User: The target is a protein kinase from Kurthia.

Target sequence: MIQLLHVTPKTVGKFIGLGSTRKVDRFDQFVVKTFLHPLGKKQSYLEQKMYEHLYKENLHANVAPVLHMDEQICVQPYYRPVPADLGNYAIDFETDPRVTDSLKQAIHLLKDEMDCYDIFDSSNYALNKEGKLMLIDYGMTYEMYMTEWLPLARQGILPQISMGQCESCGVVKELRIYGEDDPDRRCVSCGKI

Starting minibinder: SKEELLALTLYGFSYAYEQSNGTEDELHDLLKEQMKLYSKVTPENYDEIMQQIFDKNVDFINQ

Folding the sequences together gives this model.
């Protein structure tokens, strides 16, 4: 306990993100992803299976492991965010110097063998201590996207996340939109859940 | 509470993680074992589980 007393006694994580299916809180070197919908748990389960496959092929070096999963949460390592001043962008895996060969091979294996959905958006990545890209969000297959996520998003059960002007604070940022007719255009900071 | 134990586990291990010379794979395997202890917690065994997690973090720091 004495050596742990230099760590401020904290009982909650630091909120860092709110996705369509999982809320993300940082606990220093780790993140806890809390499931907002059963699809979020399914995504973390798929990540665990995909990671296990990559590990067997020795292609796991730049992919975030699932360190714990239960009915409510999963735990993964924290990696620092990719700078994105104008929002998310597609990563150019041919030219971006932060892309490692291990990551390229891992992505090909996930797409070719495990139906992993197109994950080139910068929001699926973070940076390790060496400044190289780590794949941190990869638990979506094309089948799951088309047959589960997209129908739920169209019904307004899950939010679509897009850049827009917050009606309350006026800042252009990520908005959570539940169906095309969602009248509440506030950002999360201004109270949109 | 279980939420407090989760925080103790993750913040405590983060401190030990920064002090360690182990590989990321080794460190992640150690946390997985700590999370197995966390998963077993009940109101009746809370203090015992908390002490076990604390002791493992101290042992890890001293490696």
């Amino acid at each position: 306990m004495i050596q742990l007393l230099h760590v401020t006694p904290k009982t909650v994580g630091k909120f860092i993100g709110l996705g369509s299916t999982r809320k993300v809180d940082r606990f220093d070197q780790f993140v806890v992803k809390t499931f907002l919908h059963p699809l979020g748990k399914k995504q973390s389960y798929l990540e665990q299976k995909m990671y296990e496959h990559l590990y067997k092929e020795n292609l796991h070096a730049n992919v975030a492991p699932v360190l714990h999963m239960d009915e409510q949460i999963c735990v993964q390592p924290y990696y620092r965010p990719v700078p994105a001043d104008l929002g998310n962008y597609a990563i150019d895996f041919e030219t971006d110097p932060r892309v490692t060969d291990s990551l390229k091979q891992a992505i090909h294996l996930l797409k070719d063998e495990m139906d992993c959905y197109d994950i080139f958006d910068s929001s699926n990545y973070a940076l390790n201590k060496e400044g190289k890209l780590m794949l941190i969000d990869y638990g979506m297959t094309y089948e799951m996207y088309m047959t589960e996520w997209l129908p739920l998003a169209r019904q307004g059960i899950l939010p679509q996340i897009s850049m827009g002007q917050c009606e309350s604070c006026g800042v252009v940022k990520e908005l959570r939109i539940y169906g095309e007719d969602d009248p509440d255009r506030r950002c999360v900071s201004c109270g949109k859940i | 509470s279980k939420e407090e134990l989760l925080a103790l586990t993750l913040y405590g291990f983060s401190y030990a993680y920064e002090q360690s010379n182990g590989t990321e794979d080794e460190l992640h395997d150690l946390l997985k074992e700590q999370m197995k202890l966390y998963s077993k917690v009940t109101p009746e065994n809370y203090d015992e589980i908390m002490q076990q997690i604390f002791d493992k973090n101290v042992d890890f720091i001293n490696q």

All structures and binding effects discussed here are computed, and none is measured.

What does the binder mutation Met35Arg do in the first trial?

Reply: Predicted binding is far weaker. Met35, on binder helix 2, rests against the target's His68, and with arginine the binder cannot be placed reliably. A charged side chain probably suits this spot poorly, and methionine stays.

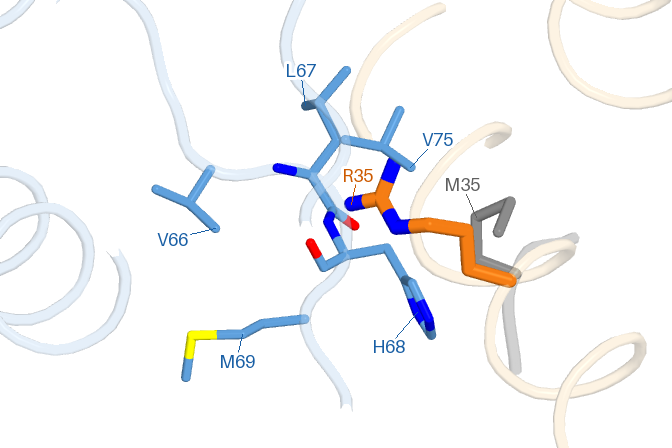
Met35Arg overlaid on the earlier pose, with the old side chain gray, the new one orange and target residues, including Leu67 and His68, blue. Each close-up shows one of several predicted models, with close polar atoms joined by dashes; the discussion ignores those that don't recur across predictions.

User: What about Met50Arg, on helix 3?

Reply: Computed binding goes up, making this the best design so far. Neither side chain touches the target consistently. The binder's Leu10 gains a contact with target Val75, but the contacts offer no clear reason for the improvement.

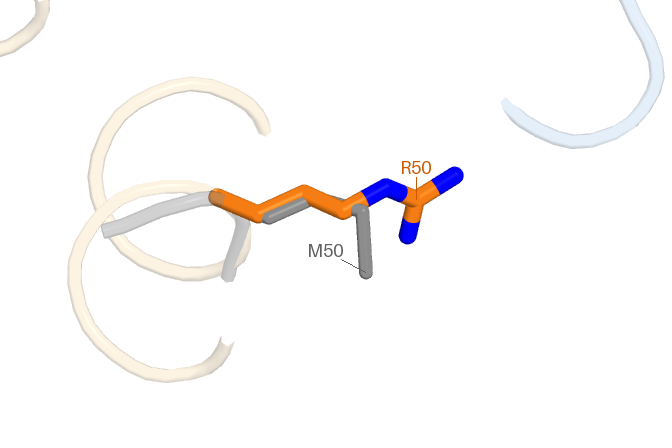
Met50Arg, with no target residue near enough to draw.

User: With Arg50 carried forward, how does Met35Asn fare?

Reply: It scores far below the best design so far. Where methionine meets target His68, the shorter, polar asparagine leaves no dependable binding arrangement. Together with arginine, this suggests that the position needs a nonpolar side chain.

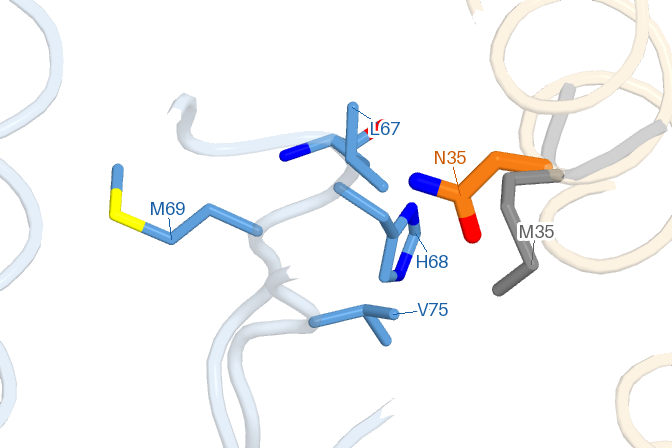
Met35Asn overlaid on the earlier pose, near target Leu67, His68 and Met69.

User: And Glu4Gln, on helix 1?

Reply: Predicted binding is about the same, so Glu4 stays. Glutamate only grazes target Thr11, while glutamine lies against it. Neither the fuller contact nor the loss of charge seems to matter much.

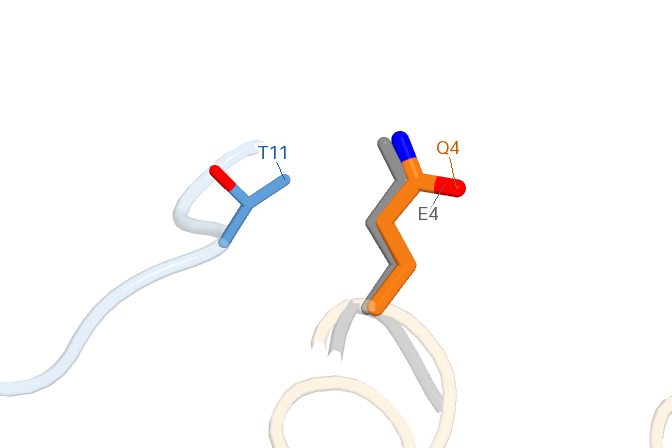
Glu4Gln beside target Thr11.

User: What happens with Tyr15Glu/Leu31Ile/Tyr38Asn?

Reply: Computed binding goes down sharply. Beforehand, Tyr15 on binder helix 1 touches target Leu5. On helix 2, Leu31 sits against target Phe30 and Leu67, and Tyr38 brushes target His68, Asp70 and Ile73. The variant has no reliable placement. Losing two aromatic rings and changing the branching at position 31 may spoil the fit, but no single mutation can be blamed.

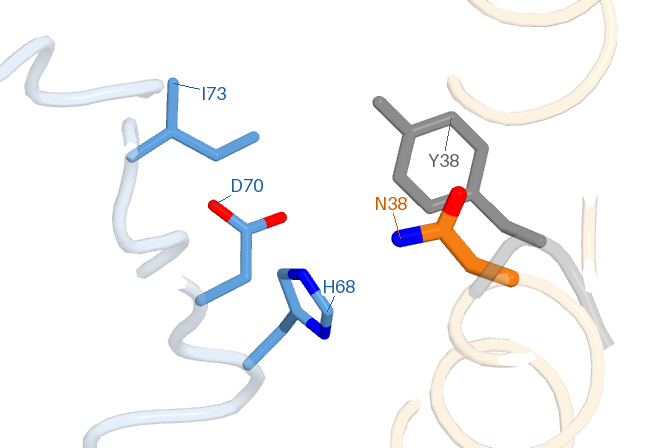
Tyr38Asn overlaid on the earlier pose, near target His68, Asp70 and Ile73.

User: How does Ala7Met do?

Reply: It is predicted to impair binding greatly. Ala7, on binder helix 1, fits against target Thr11 and Phe27, whereas methionine meets Val12 and Phe27. Hydrogen bonds disappear between binder Ser14 and the target's Phe27 backbone, and between binder Glu18 and target Gln29. The extra bulk probably keeps the helix from seating closely.

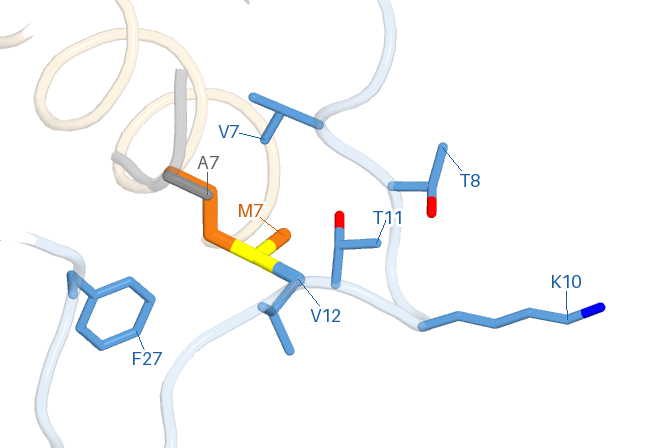
Ala7Met among target Thr11, Val12 and Phe27.

User: What does Asp25Phe do on helix 2?

Reply: Predicted binding is weaker. Aspartate's hydrogen bond to target His60 gives way to a ring resting on that histidine, and binder Leu10 loses target Val75. A large hydrophobic group may be a poor match for this polar spot.

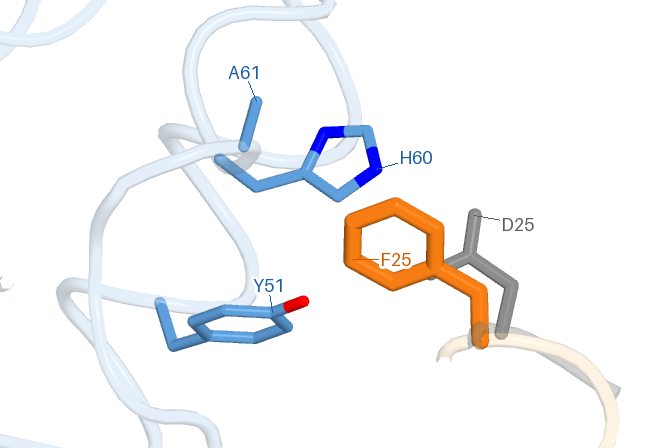
Asp25Phe with target Tyr51, His60 and Ala61.

User: And Ala7Val?

Reply: It scores far below the best design so far. Valine keeps alanine's contacts with target Thr11 and Phe27, but its neighbours rearrange. Binder Ser14 trades its hydrogen bond to the target's Phe27 backbone for one to Asp28, and binder Tyr11 loses target Lys10. New contacts from binder Glu4 and Leu8 to target Pro9 and Val7, respectively, do not compensate. Even valine appears too large here.

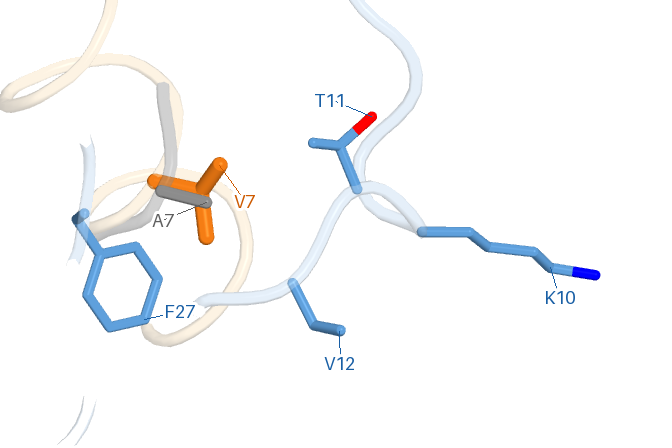
Ala7Val beside target Thr11 and Phe27.

User: What comes of Ser14Met/Glu24Asp/Asn57Phe?

Reply: Computed binding drops steeply. Ser14, on binder helix 1, hydrogen bonds to the backbone of target Phe27 and Gln29. Methionine lies against target Asp28, Gln29 and Phe30 without those bonds. Shortening binder Glu24 loses its hydrogen bond to target Tyr79, while the new Phe57 reaches target Leu4. The whole binder shifts, and its Tyr11 no longer bonds to the target's Val12 backbone. Losing serine is a plausible cause, though this trial does not isolate it.

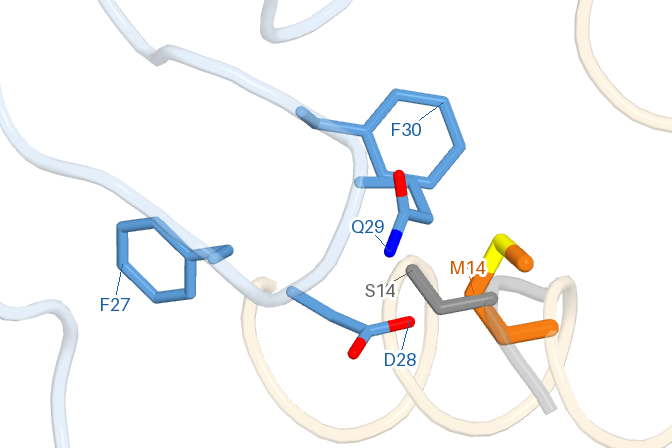
Ser14Met with target Phe27, Asp28, Gln29 and Phe30.

User: How about Asp25Glu?

Reply: Predicted binding is essentially unchanged, and Asp25 stays. Glutamate loses the hydrogen bond to target His60, and binder Leu10 again loses target Val75. Both contacts therefore look dispensable, suggesting that the earlier phenylalanine's cost comes from its bulk or lack of charge.

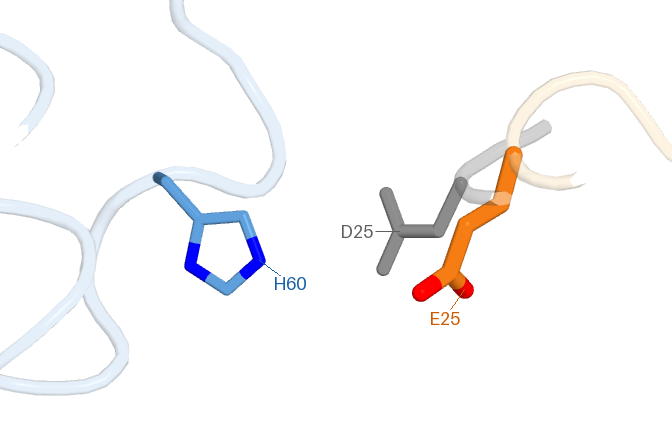
Asp25Glu near target His60.

User: What is the effect of Phe13Tyr/Ser14Glu/Glu24Val?

Reply: Predicted binding is much weaker. Tyrosine keeps phenylalanine's contact with target Phe30, but valine cannot make glutamate's hydrogen bond to target Tyr79. At binder position 14, serine's bonds to the target backbone give way to a negative charge beside target Asp28, and binder Glu18 loses its bond to target Gln29. Repulsion and lost hydrogen bonds probably both contribute.

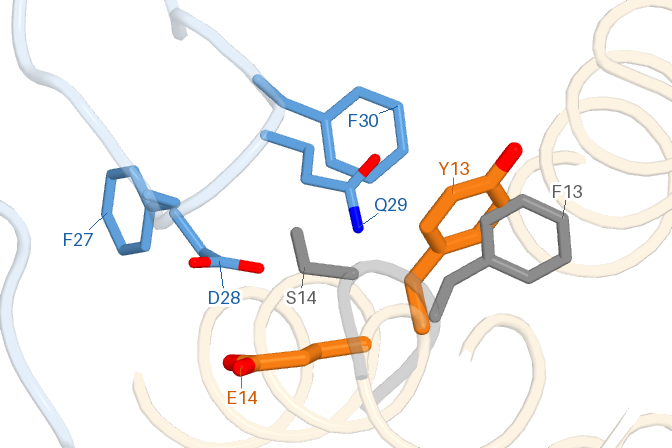
Ser14Glu and Phe13Tyr with target Phe27, Asp28, Gln29 and Phe30.

User: And Glu18Asn/Lys32Phe/Tyr38Thr?

Reply: The combination is predicted to impair binding severely. In the best design so far, binder Glu18 hydrogen bonds to target Gln29, binder Lys32 lies along target Leu67, and binder Tyr38 skims the surface around target His68. The variant yields no trustworthy complex, so its contacts cannot show which change matters.

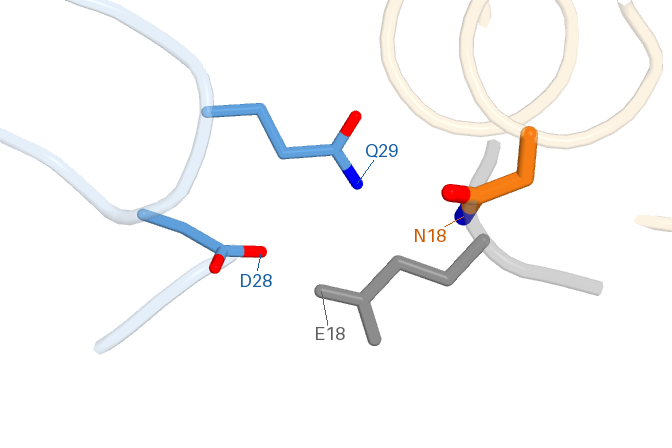
Glu18Asn near target Asp28 and Gln29.

User: What about Leu8Phe/Leu31Met/Lys32Arg?

Reply: Predicted binding is stronger, and all three mutations are carried forward. Binder position 8 has no consistent target contact before or after. Methionine keeps leucine's hydrophobic contacts with target Phe30 and Leu67. Arginine still lies along Leu67 and adds a hydrogen bond to the target's Val66 backbone, while binder Leu10 and Glu24 lose target Val75 and Tyr79, respectively. The new bond or methionine's flexibility may help, but their effects cannot be separated.

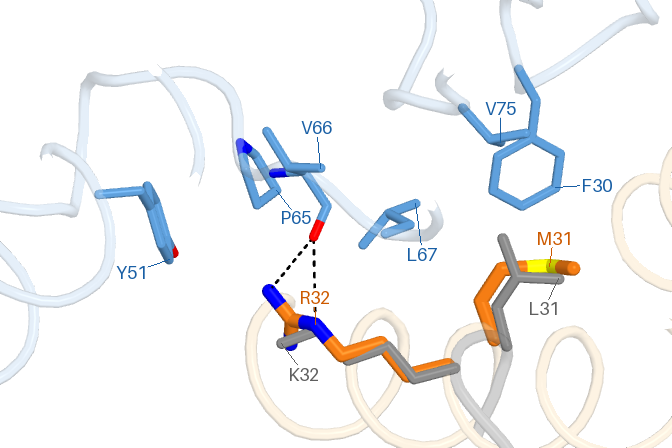
Lys32Arg and Leu31Met with target Phe30, Val66 and Leu67.

User: How does Ser14Leu fare on that design?

Reply: Computed binding goes far down. Leucine touches target Asp28 and Phe30, but its side chain cannot hydrogen bond to the backbone. The binder's Ala7, Leu10 and Tyr11 also lose target Phe27, Phe30 and Lys10, respectively. This single mutation supports the idea that a small hydroxyl-bearing residue seats helix 1.

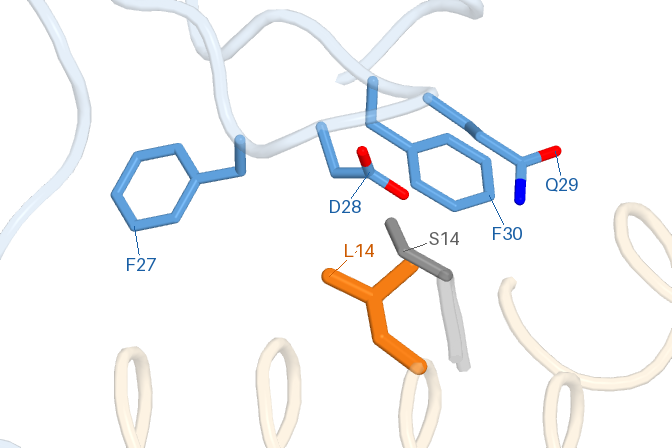
Ser14Leu with target Phe27, Asp28, Gln29 and Phe30.

User: What does Phe13Ala do?

Reply: It scores above the best design so far and takes its place. Alanine, on helix 1, still touches target Phe30. Binder Leu27 now reaches target Gln29 and Phe30, and binder Tyr17 hydrogen bonds to target Lys129. In exchange, binder Asp25 and Arg32 lose their bonds to target His60 and Val66, and binder His28 leaves target Pro65. Removing the ring may let the helices settle around target Phe30.

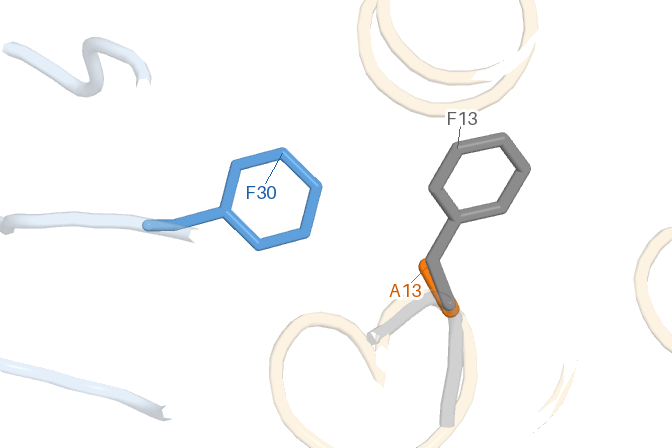
Phe13Ala beside target Phe30.

User: And Tyr15Phe?

Reply: Computed binding holds about level, so Tyr15 stays. Both rings rest on target Leu4, and phenylalanine also touches target Met1. The hydroxyl appears to contribute little.

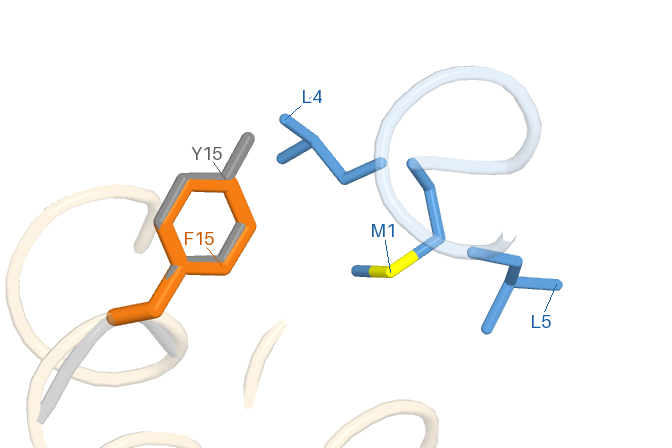
Tyr15Phe with target Met1, Leu4 and Leu5.

User: Which design is best overall, and what does this target want from a binder?

Reply: The best carries Leu8Phe/Phe13Ala/Leu31Met/Lys32Arg/Met50Arg. Its predicted binding is far stronger than the starting design's, and its interface is modelled with confidence.

Final sequence: SKEELLAFTLYGASYAYEQSNGTEDELHDLMREQMKLYSKVTPENYDEIRQQIFDKNVDFINQ

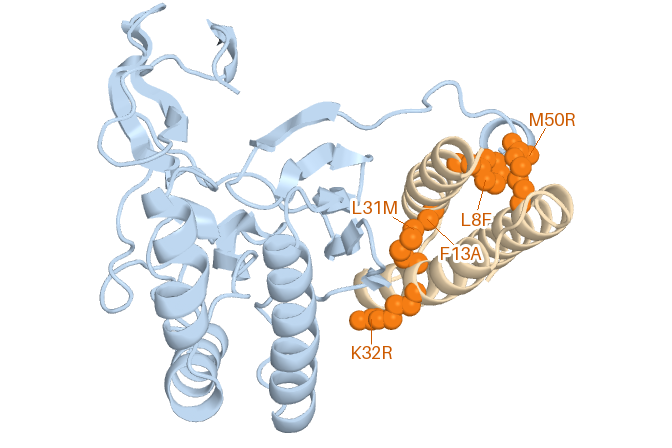
The final complex, with the target pale blue, the binder pale orange and side chains that differ from the start as orange spheres.

The predictions favor a binder whose helix 1 sits close against the target's Phe27 to Phe30 stretch. That means a tiny alanine at position 7, serine at 14 to bond with the target backbone, and alanine over phenylalanine at 13. Alongside them, binder Leu10 covers target Phe27 and Phe30, and binder Tyr11 bonds to the target's Val12 backbone, though no trial varies either.

On helix 2, the predictions favor hydrophobic side chains at 27 and 31 around target Phe30, a long side chain such as arginine at 32 along target Leu67, and methionine at 35 against target His68. Binder Phe8, which touches target Thr8 in the final complex, is supported only together with Met31 and Arg32, while Arg50 helps without a steady contact.

Binder positions 4, 15 and 25 tolerate conservative changes. The predictions disfavor added bulk at 7, large or acidic replacements for Ser14, phenylalanine at 25, and charged or polar side chains at 35.